How can an antibody grip a site where much of the surface is bare backbone? The target, a thioredoxin domain-containing protein from candidate phyla bacteria, poses this problem: its glycine-rich loops offer few side chains, while rings and charged groups lie alongside them.

Target sequence: MLLFFYGEECPHCHRMMPLLDRLEAEHSVKFQRLETWHNAENARKLKEYDPGGEKCGGVPFFFNINTQAFVCGEVAYEDLLPLIGDAEEADA

Starting antibody Fv: VH: QVQLQQSDAELVKPGASVKISCKASGYTFKLNYMHWVKQKPEQGLEWIGYIYTADGETKYNEKFKGKATLTADKSSSTAYMQLNSLTSEDSAVYFCKMPSSTYWGQGTTLTVSS VL: DIVMTQSQKFMSTSLGNRVSVTCKASQNIGKYLAWFQQKPGQSPKTLIYSASKRASGVPDRFTGSGSGTDFTLTINNVQSEDLAEYFCQQYGTTAQTFGGGTKLEIK

A model of the two together, with the target as the first chain:
Amino acid sequence: MLLFFYGEECPHCHRMMPLLDRLEAEHSVKFQRLETWHNAENARKLKEYDPGGEKCGGVPFFFNINTQAFVCGEVAYEDLLPLIGDAEEADA
Amino acid sequence: QVQLQQSDAELVKPGASVKISCKASGYTFKLNYMHWVKQKPEQGLEWIGYIYTADGETKYNEKFKGKATLTADKSSSTAYMQLNSLTSEDSAVYFCKMPSSTYWGQGTTLTVSS
Amino acid sequence: DIVMTQSQKFMSTSLGNRVSVTCKASQNIGKYLAWFQQKPGQSPKTLIYSASKRASGVPDRFTGSGSGTDFTLTINNVQSEDLAEYFCQQYGTTAQTFGGGTKLEIK
Repeated sequence: MLLFFYGEECPHCHRMMPLLDRLEAEHSVKFQRLETWHNAENARKLKEYDPGGEKCGGVPFFFNINTQAFVCGEVAYEDLLPLIGDAEEADA
Repeated sequence: QVQLQQSDAELVKPGASVKISCKASGYTFKLNYMHWVKQKPEQGLEWIGYIYTADGETKYNEKFKGKATLTADKSSSTAYMQLNSLTSEDSAVYFCKMPSSTYWGQGTTLTVSS
Repeated sequence: DIVMTQSQKFMSTSLGNRVSVTCKASQNIGKYLAWFQQKPGQSPKTLIYSASKRASGVPDRFTGSGSGTDFTLTINNVQSEDLAEYFCQQYGTTAQTFGGGTKLEIK
């Protein structure tokens, strides 16, 4: 399961959204997109997956629950690929 | 719980500079925005700018370029706003805030007096 | 910068009434508008984001509507604790400008 934590007013988050849209289309994956600045349930979930801010300490935050891979902040398209790397593994 | 604690009220002379602090507690200060807002009595709110603590990216309201300088210290979870060349027009209450409205500082009153 | 205009600076109403606070943007900002409530002596808090979405913990008597340039905050069944000033703010550009505010008085 792939998660994207963001804030509605977050410029760095919004700059990543077109890249995430491209990733979803090109690799046939889907992220749950969780707004955390005005949604208390999603803010609790952020703290659950990033306790004490040890991983990213804010948004944007990309997380694969199954592999525990994560990406912090604004990055290039290719830097998102490790999040889905296991999903691309061929017949092994 | 996240709390924002601002430095105490300041009384300064025209032409001086001041540095207002805003300390975050109860949260790691890494990938976060700290915004600064000015409010004069009987007037609305003016957005000054933000700093993104991860990379130090700042954006300023054009009105405040050259007037305000935003910095942050991740090790102390503290954001700073320096105001230069103070005049009576700079007398106001200044707030730091995170984008969520529940995380506003208490405000710092600046009085620029002859 | 985008100018945000709240044409009414003061409004007066009675408990239980419905009031509407308006906000106009000088150019199209899509849905990127927030409404804030500021009670006397307090810091502002967010009521509405994305033009129409309520922040967590905000009563459903507060509703937001509009897009583009014309936006409305509607308060149904006004309560005594709604005595406050209400601001709009745009975030469709990097400069996040505020409206001048509307003070709501309750008779």

All structures and binding outcomes here come from computation, and none from measurement. Binder residues carry H: or L: for the heavy or light chain, target residues have no prefix, and numbering runs sequentially along each chain. The starting design is the first running best.

What does H:Y52N do in CDR-H2?

Result: The variant ranks far worse and is dropped. The tyrosine lies against H12 and hydrogen-bonds to the V59 backbone. Asparagine is probably too short to do both, though the model cannot place this variant reliably.

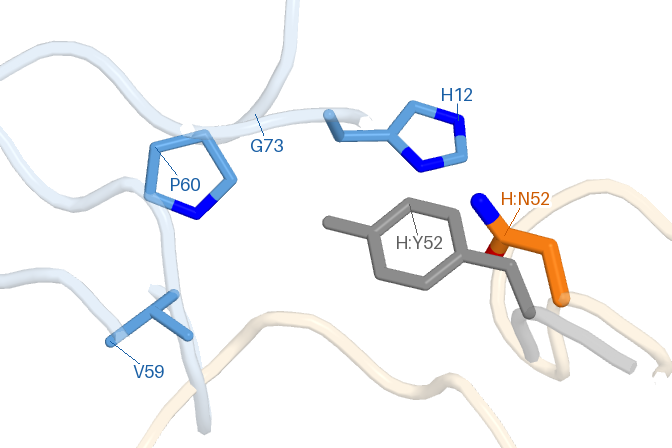
H:Y52N is overlaid on the earlier pose near H12, V59 and G73, with the old side chain gray, the new one orange and target residues blue. Here and below, any dashes link polar atoms that lie close in one sampled model; the text goes by what most predictions agree on, which may be fewer bonds.

How does H:T28P + L:T94D, in CDR-H1 and CDR-L3, fare?

Result: The modelled interaction gets much stronger, and this becomes the running best. H:P28 rests on G57, giving up threonine's contact with G53 and hydrogen bond to the G52 backbone. Where L:T94 has no lasting contact, L:D94 meets P11 and forms a salt bridge with R15, while nearby L:Q96 gains a hydrogen bond to the E9 backbone. Charge pairing is a plausible cause, but neither substitution is tested alone.

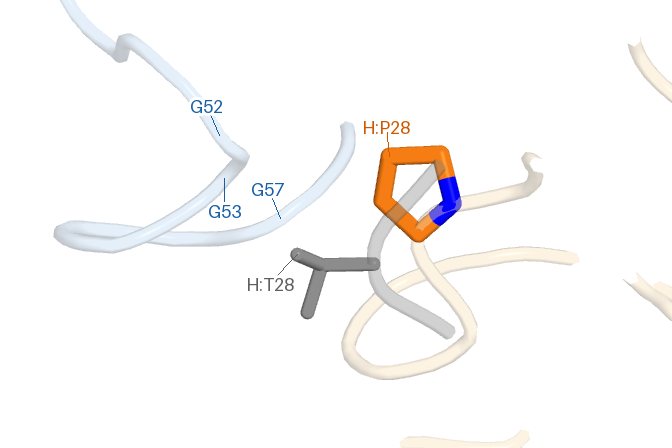
H:T28P is shown beside G52, G53 and G57.

What follows from L:Y32K in CDR-L1?

Result: It is predicted to be neutral and is not kept. Tyrosine leans on H14, whereas lysine only grazes E8 and H14, suggesting that the ring contributes little.

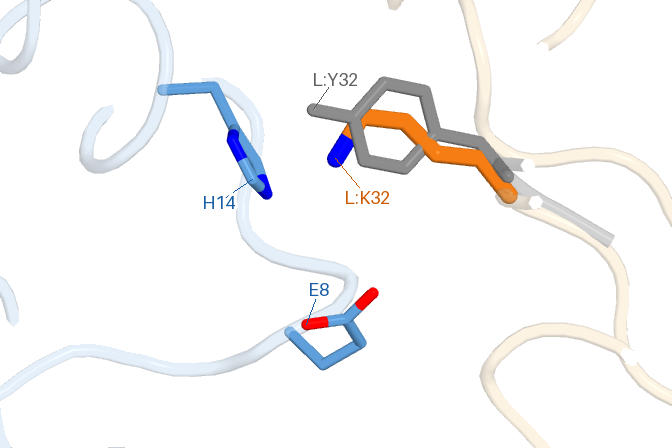
L:Y32K appears with E8 and H14.

What about H:L31N in CDR-H1?

Result: By the model, the variant is far less likely to bind, so leucine stays. Leucine nestles against C56, G58, V59 and C72, and its backbone hydrogen-bonds to those of G57 and V59. No dependable pose emerges with asparagine, whose short polar side chain presumably covers this patch poorly.

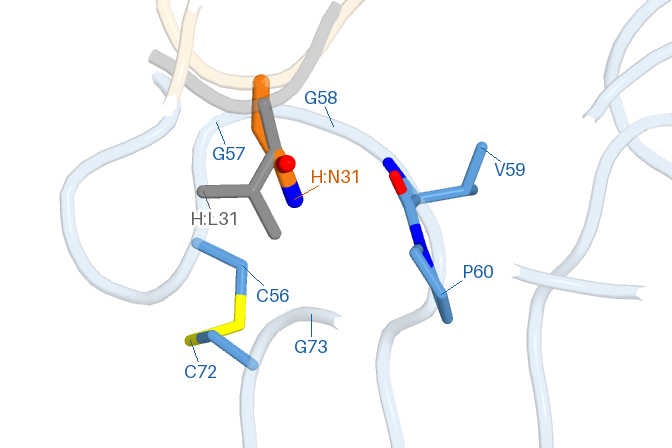
H:L31N is shown by the C56 to P60 loop, C72 and G73.

How does H:L31F + H:P99A compare?

Result: It ranks worse and is set aside. Phenylalanine reaches G73 but loses leucine's packing with V59 and backbone bond to G57. In CDR-H3, alanine touches W37 as proline does. The rigid ring may fit the loop less well, although losing proline could also matter.

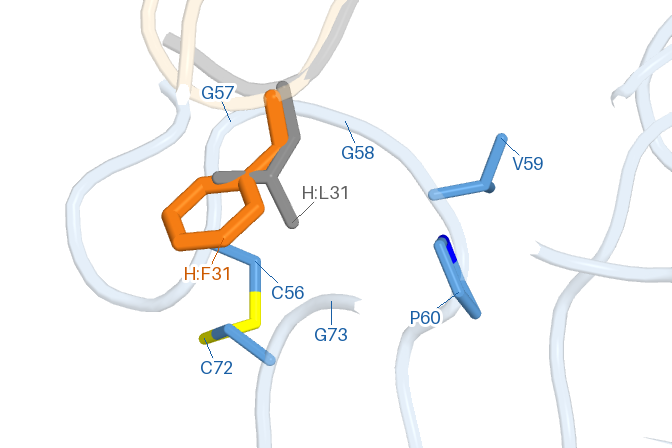
H:L31F appears among C56, G57, V59, C72 and G73.

What happens with H:L31R + L:Y32K?

Result: The pair is computed to be favorable and becomes the running best. H:R31 retains leucine's packing partners and hydrogen-bonds to the C56 backbone, though the backbone bonds to G57 and V59 disappear. L:K32 again only brushes the target. Since that substitution is neutral alone, arginine probably supplies the gain, its long stem covering the loop while its tip offers hydrogen-bond donors.

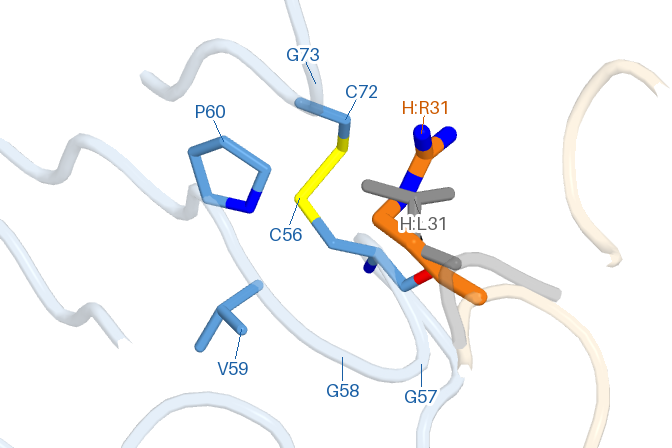
H:L31R is drawn with C56, G58, V59 and C72.

What comes of H:Y33D + H:Y50R, which puts charges in CDR-H1 and CDR-H2?

Result: The variant is predicted to be strongly deleterious, and both tyrosines remain. H:Y33 fits against C10, P11, H12 and W37, hydrogen-bonding to both the backbone and side chain of H12. Aspartate keeps only W37. H:R50 loses tyrosine's contact with P11 and scarcely reaches H12. Either loss of aromatic surface could be responsible.

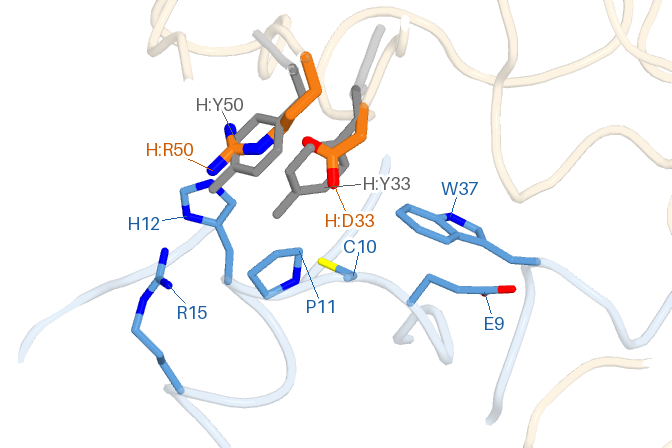
H:Y33D + H:Y50R is shown around C10, P11, H12 and W37.

Where does H:R31N + L:D94T lead?

Result: The modelled interaction gets much weaker, leaving the running best unchanged. Of arginine's partners, H:N31 retains just G58, and L:T94 gives up P11 and the R15 salt bridge. Both losses agree with earlier variants, but their shares cannot be separated.

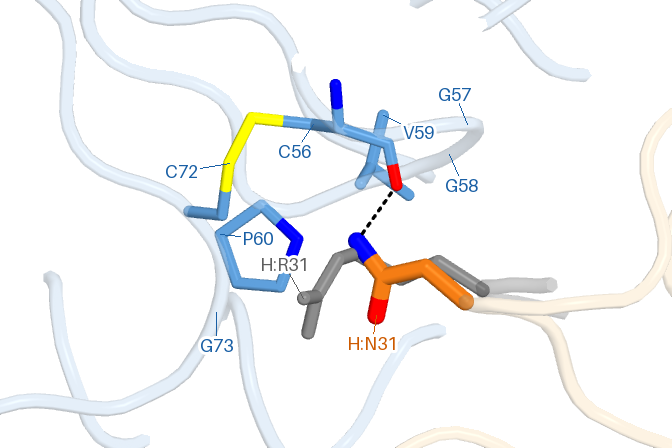
H:R31N appears beside C56, G58, V59 and C72.

How does CDR-H1 respond to H:K30I + H:Y33W?

Result: This variant ranks far worse and is discarded. Isoleucine touches G53 and G57 but lacks lysine's hydrogen bond to the G53 backbone and its contact with C56. Tryptophan keeps tyrosine's packing partners without the bonds to H12, and H:Y52 loses its bond to V59. Packing alone seems unable to replace these polar contacts.

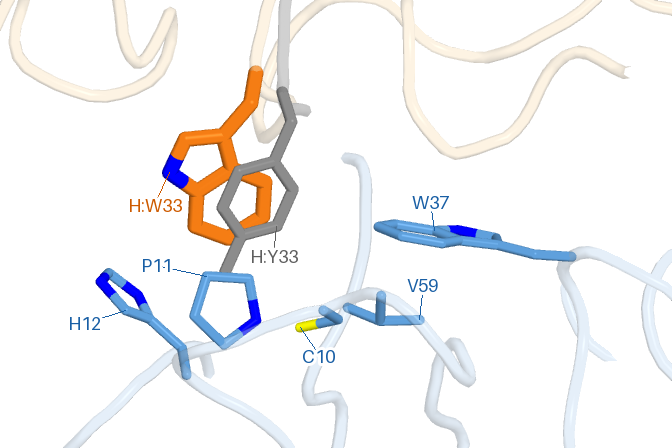
H:Y33W is drawn with C10, P11, H12, W37 and V59.

And H:Y33I by itself?

Result: It is computed to be highly unfavorable, so tyrosine stays. Isoleucine reaches P11 and W37 but loses C10 and all contact with H12. This single substitution suggests that the position needs tyrosine's reach and hydrogen bonding as well as a nonpolar surface.

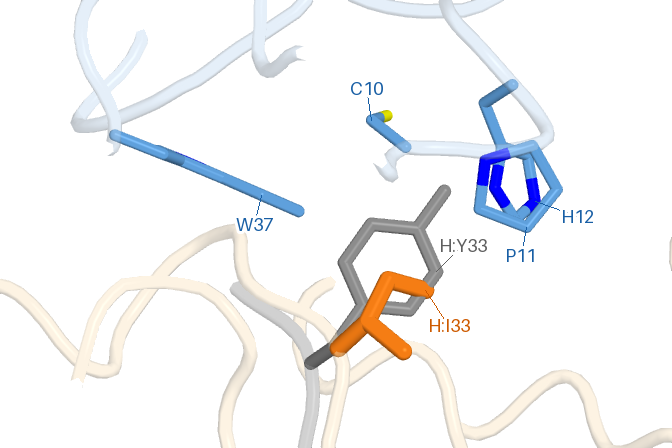
H:Y33I is shown near C10, P11, H12 and W37.

What does L:Y49W + L:Y91W do in the framework and CDR-L3?

Result: The ranking is about the same, and neither substitution is adopted. L:W49 keeps H38 and adds E8, while L:W91 still lies against E8 and E9 but loses the hydrogen bond to E8. This region appears to tolerate larger rings without rewarding them.

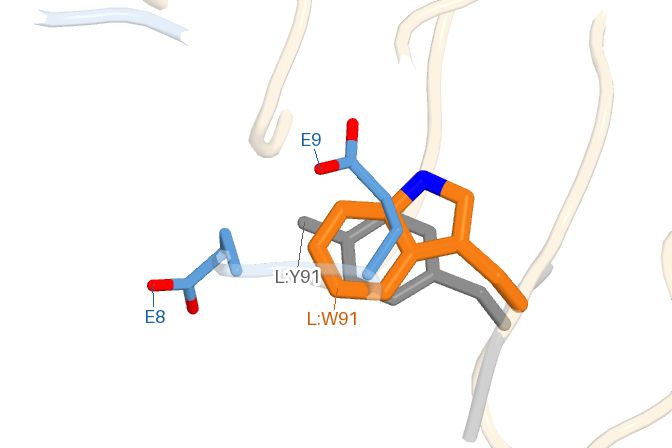
L:Y91W appears alongside E8 and E9.

What is the effect of H:S100D in CDR-H3?

Result: It is predicted to be beneficial and joins the running best. Serine and aspartate both contact W37, and elsewhere H:D55 gains a hydrogen bond to H12. That bond also appears in the preceding neutral variant, so the contacts do not clearly explain the gain.

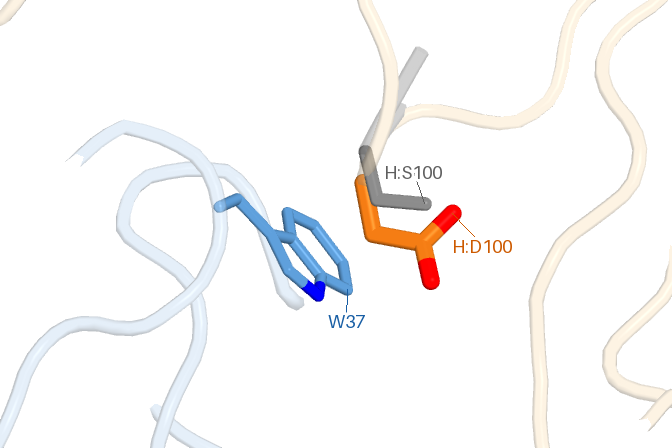
H:S100D is drawn next to W37.

How does H:P28S + H:Y52R turn out?

Result: The model finds it far less likely to bind, and it is dropped. Proline and serine at H:28 both merely skim the target. H:R52 touches and hydrogen-bonds to H12 but loses tyrosine's bond to the V59 backbone. Given H:Y52N, losing tyrosine is the likelier cause, though proline may help shape its loop.

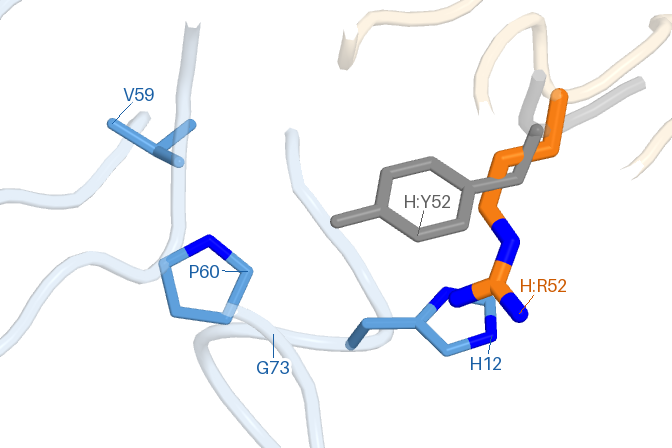
H:Y52R is shown with H12, V59, P60 and G73.

What about H:K30L + L:Y49F?

Result: The modelled interaction gets weaker, so the running best stands. Leucine keeps G57 but loses C56 and the G53 backbone bond, while phenylalanine keeps H38 but loses E8. Each substitution removes a polar tip, and either could account for the decline.

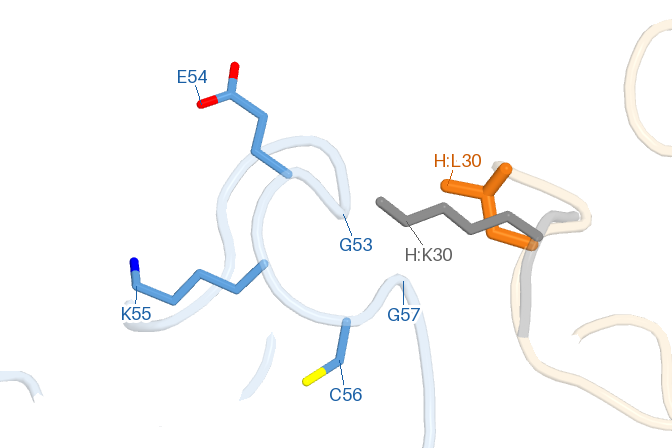
H:K30L appears along the loop from G53 to G57.

What does H:K30D + H:R31Y bring?

Result: It ranks worse and is not carried forward. Aspartate loses the G53 bond and hardly reaches C56 or G57. Tyrosine exchanges packing with V59 for G73, and the C56 hydrogen bond for a backbone bond to V59. The loop may prefer long, flexible, positive side chains, but the two effects are entangled.

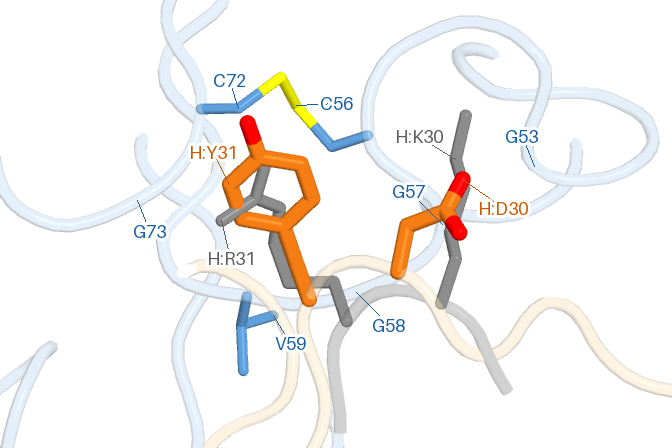
H:K30D + H:R31Y is drawn with G53, C56, G57, V59 and G73.

The overall best design carries H:T28P + H:L31R + H:S100D + L:Y32K + L:T94D. It ranks far better than the start, and its interface is predicted with confidence.

Final sequence: VH: QVQLQQSDAELVKPGASVKISCKASGYPFKRNYMHWVKQKPEQGLEWIGYIYTADGETKYNEKFKGKATLTADKSSSTAYMQLNSLTSEDSAVYFCKMPDSTYWGQGTTLTVSS VL: DIVMTQSQKFMSTSLGNRVSVTCKASQNIGKKLAWFQQKPGQSPKTLIYSASKRASGVPDRFTGSGSGTDFTLTINNVQSEDLAEYFCQQYGTDAQTFGGGTKLEIK

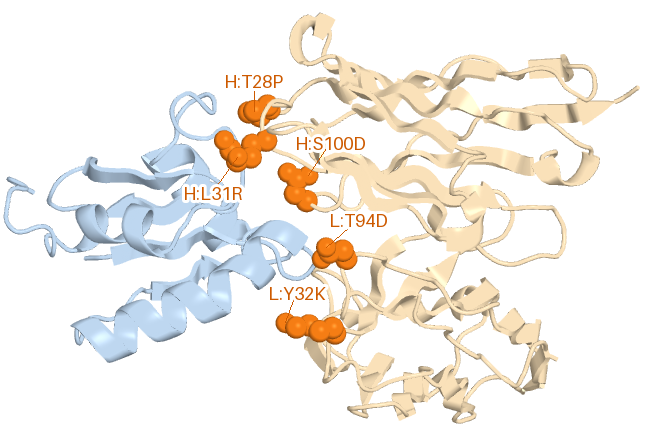
The final complex shows the target in pale blue, the binder in pale orange and the substituted side chains as orange spheres.

What, then, does this target want? The predictions favor tyrosines at H:33 and H:52, combining ring packing around H12 with hydrogen bonds to the target backbone. Along the glycine-rich loop they favor long hydrogen-bond donors, lysine at H:30 and arginine at H:31, where leucine is the runner-up. They also favor aspartate at H:100, and aspartate at L:94 facing R15, although the latter's gain is seen only together with H:P28.

L:32 appears to tolerate lysine, and L:49 and L:91 together accept tryptophan. The predictions argue against replacing H:Y33 or H:Y52 and against asparagine at H:31. Less directly, since the evidence comes from paired substitutions, they disfavor aromatic rings at H:31 and nonpolar or acidic side chains at H:30.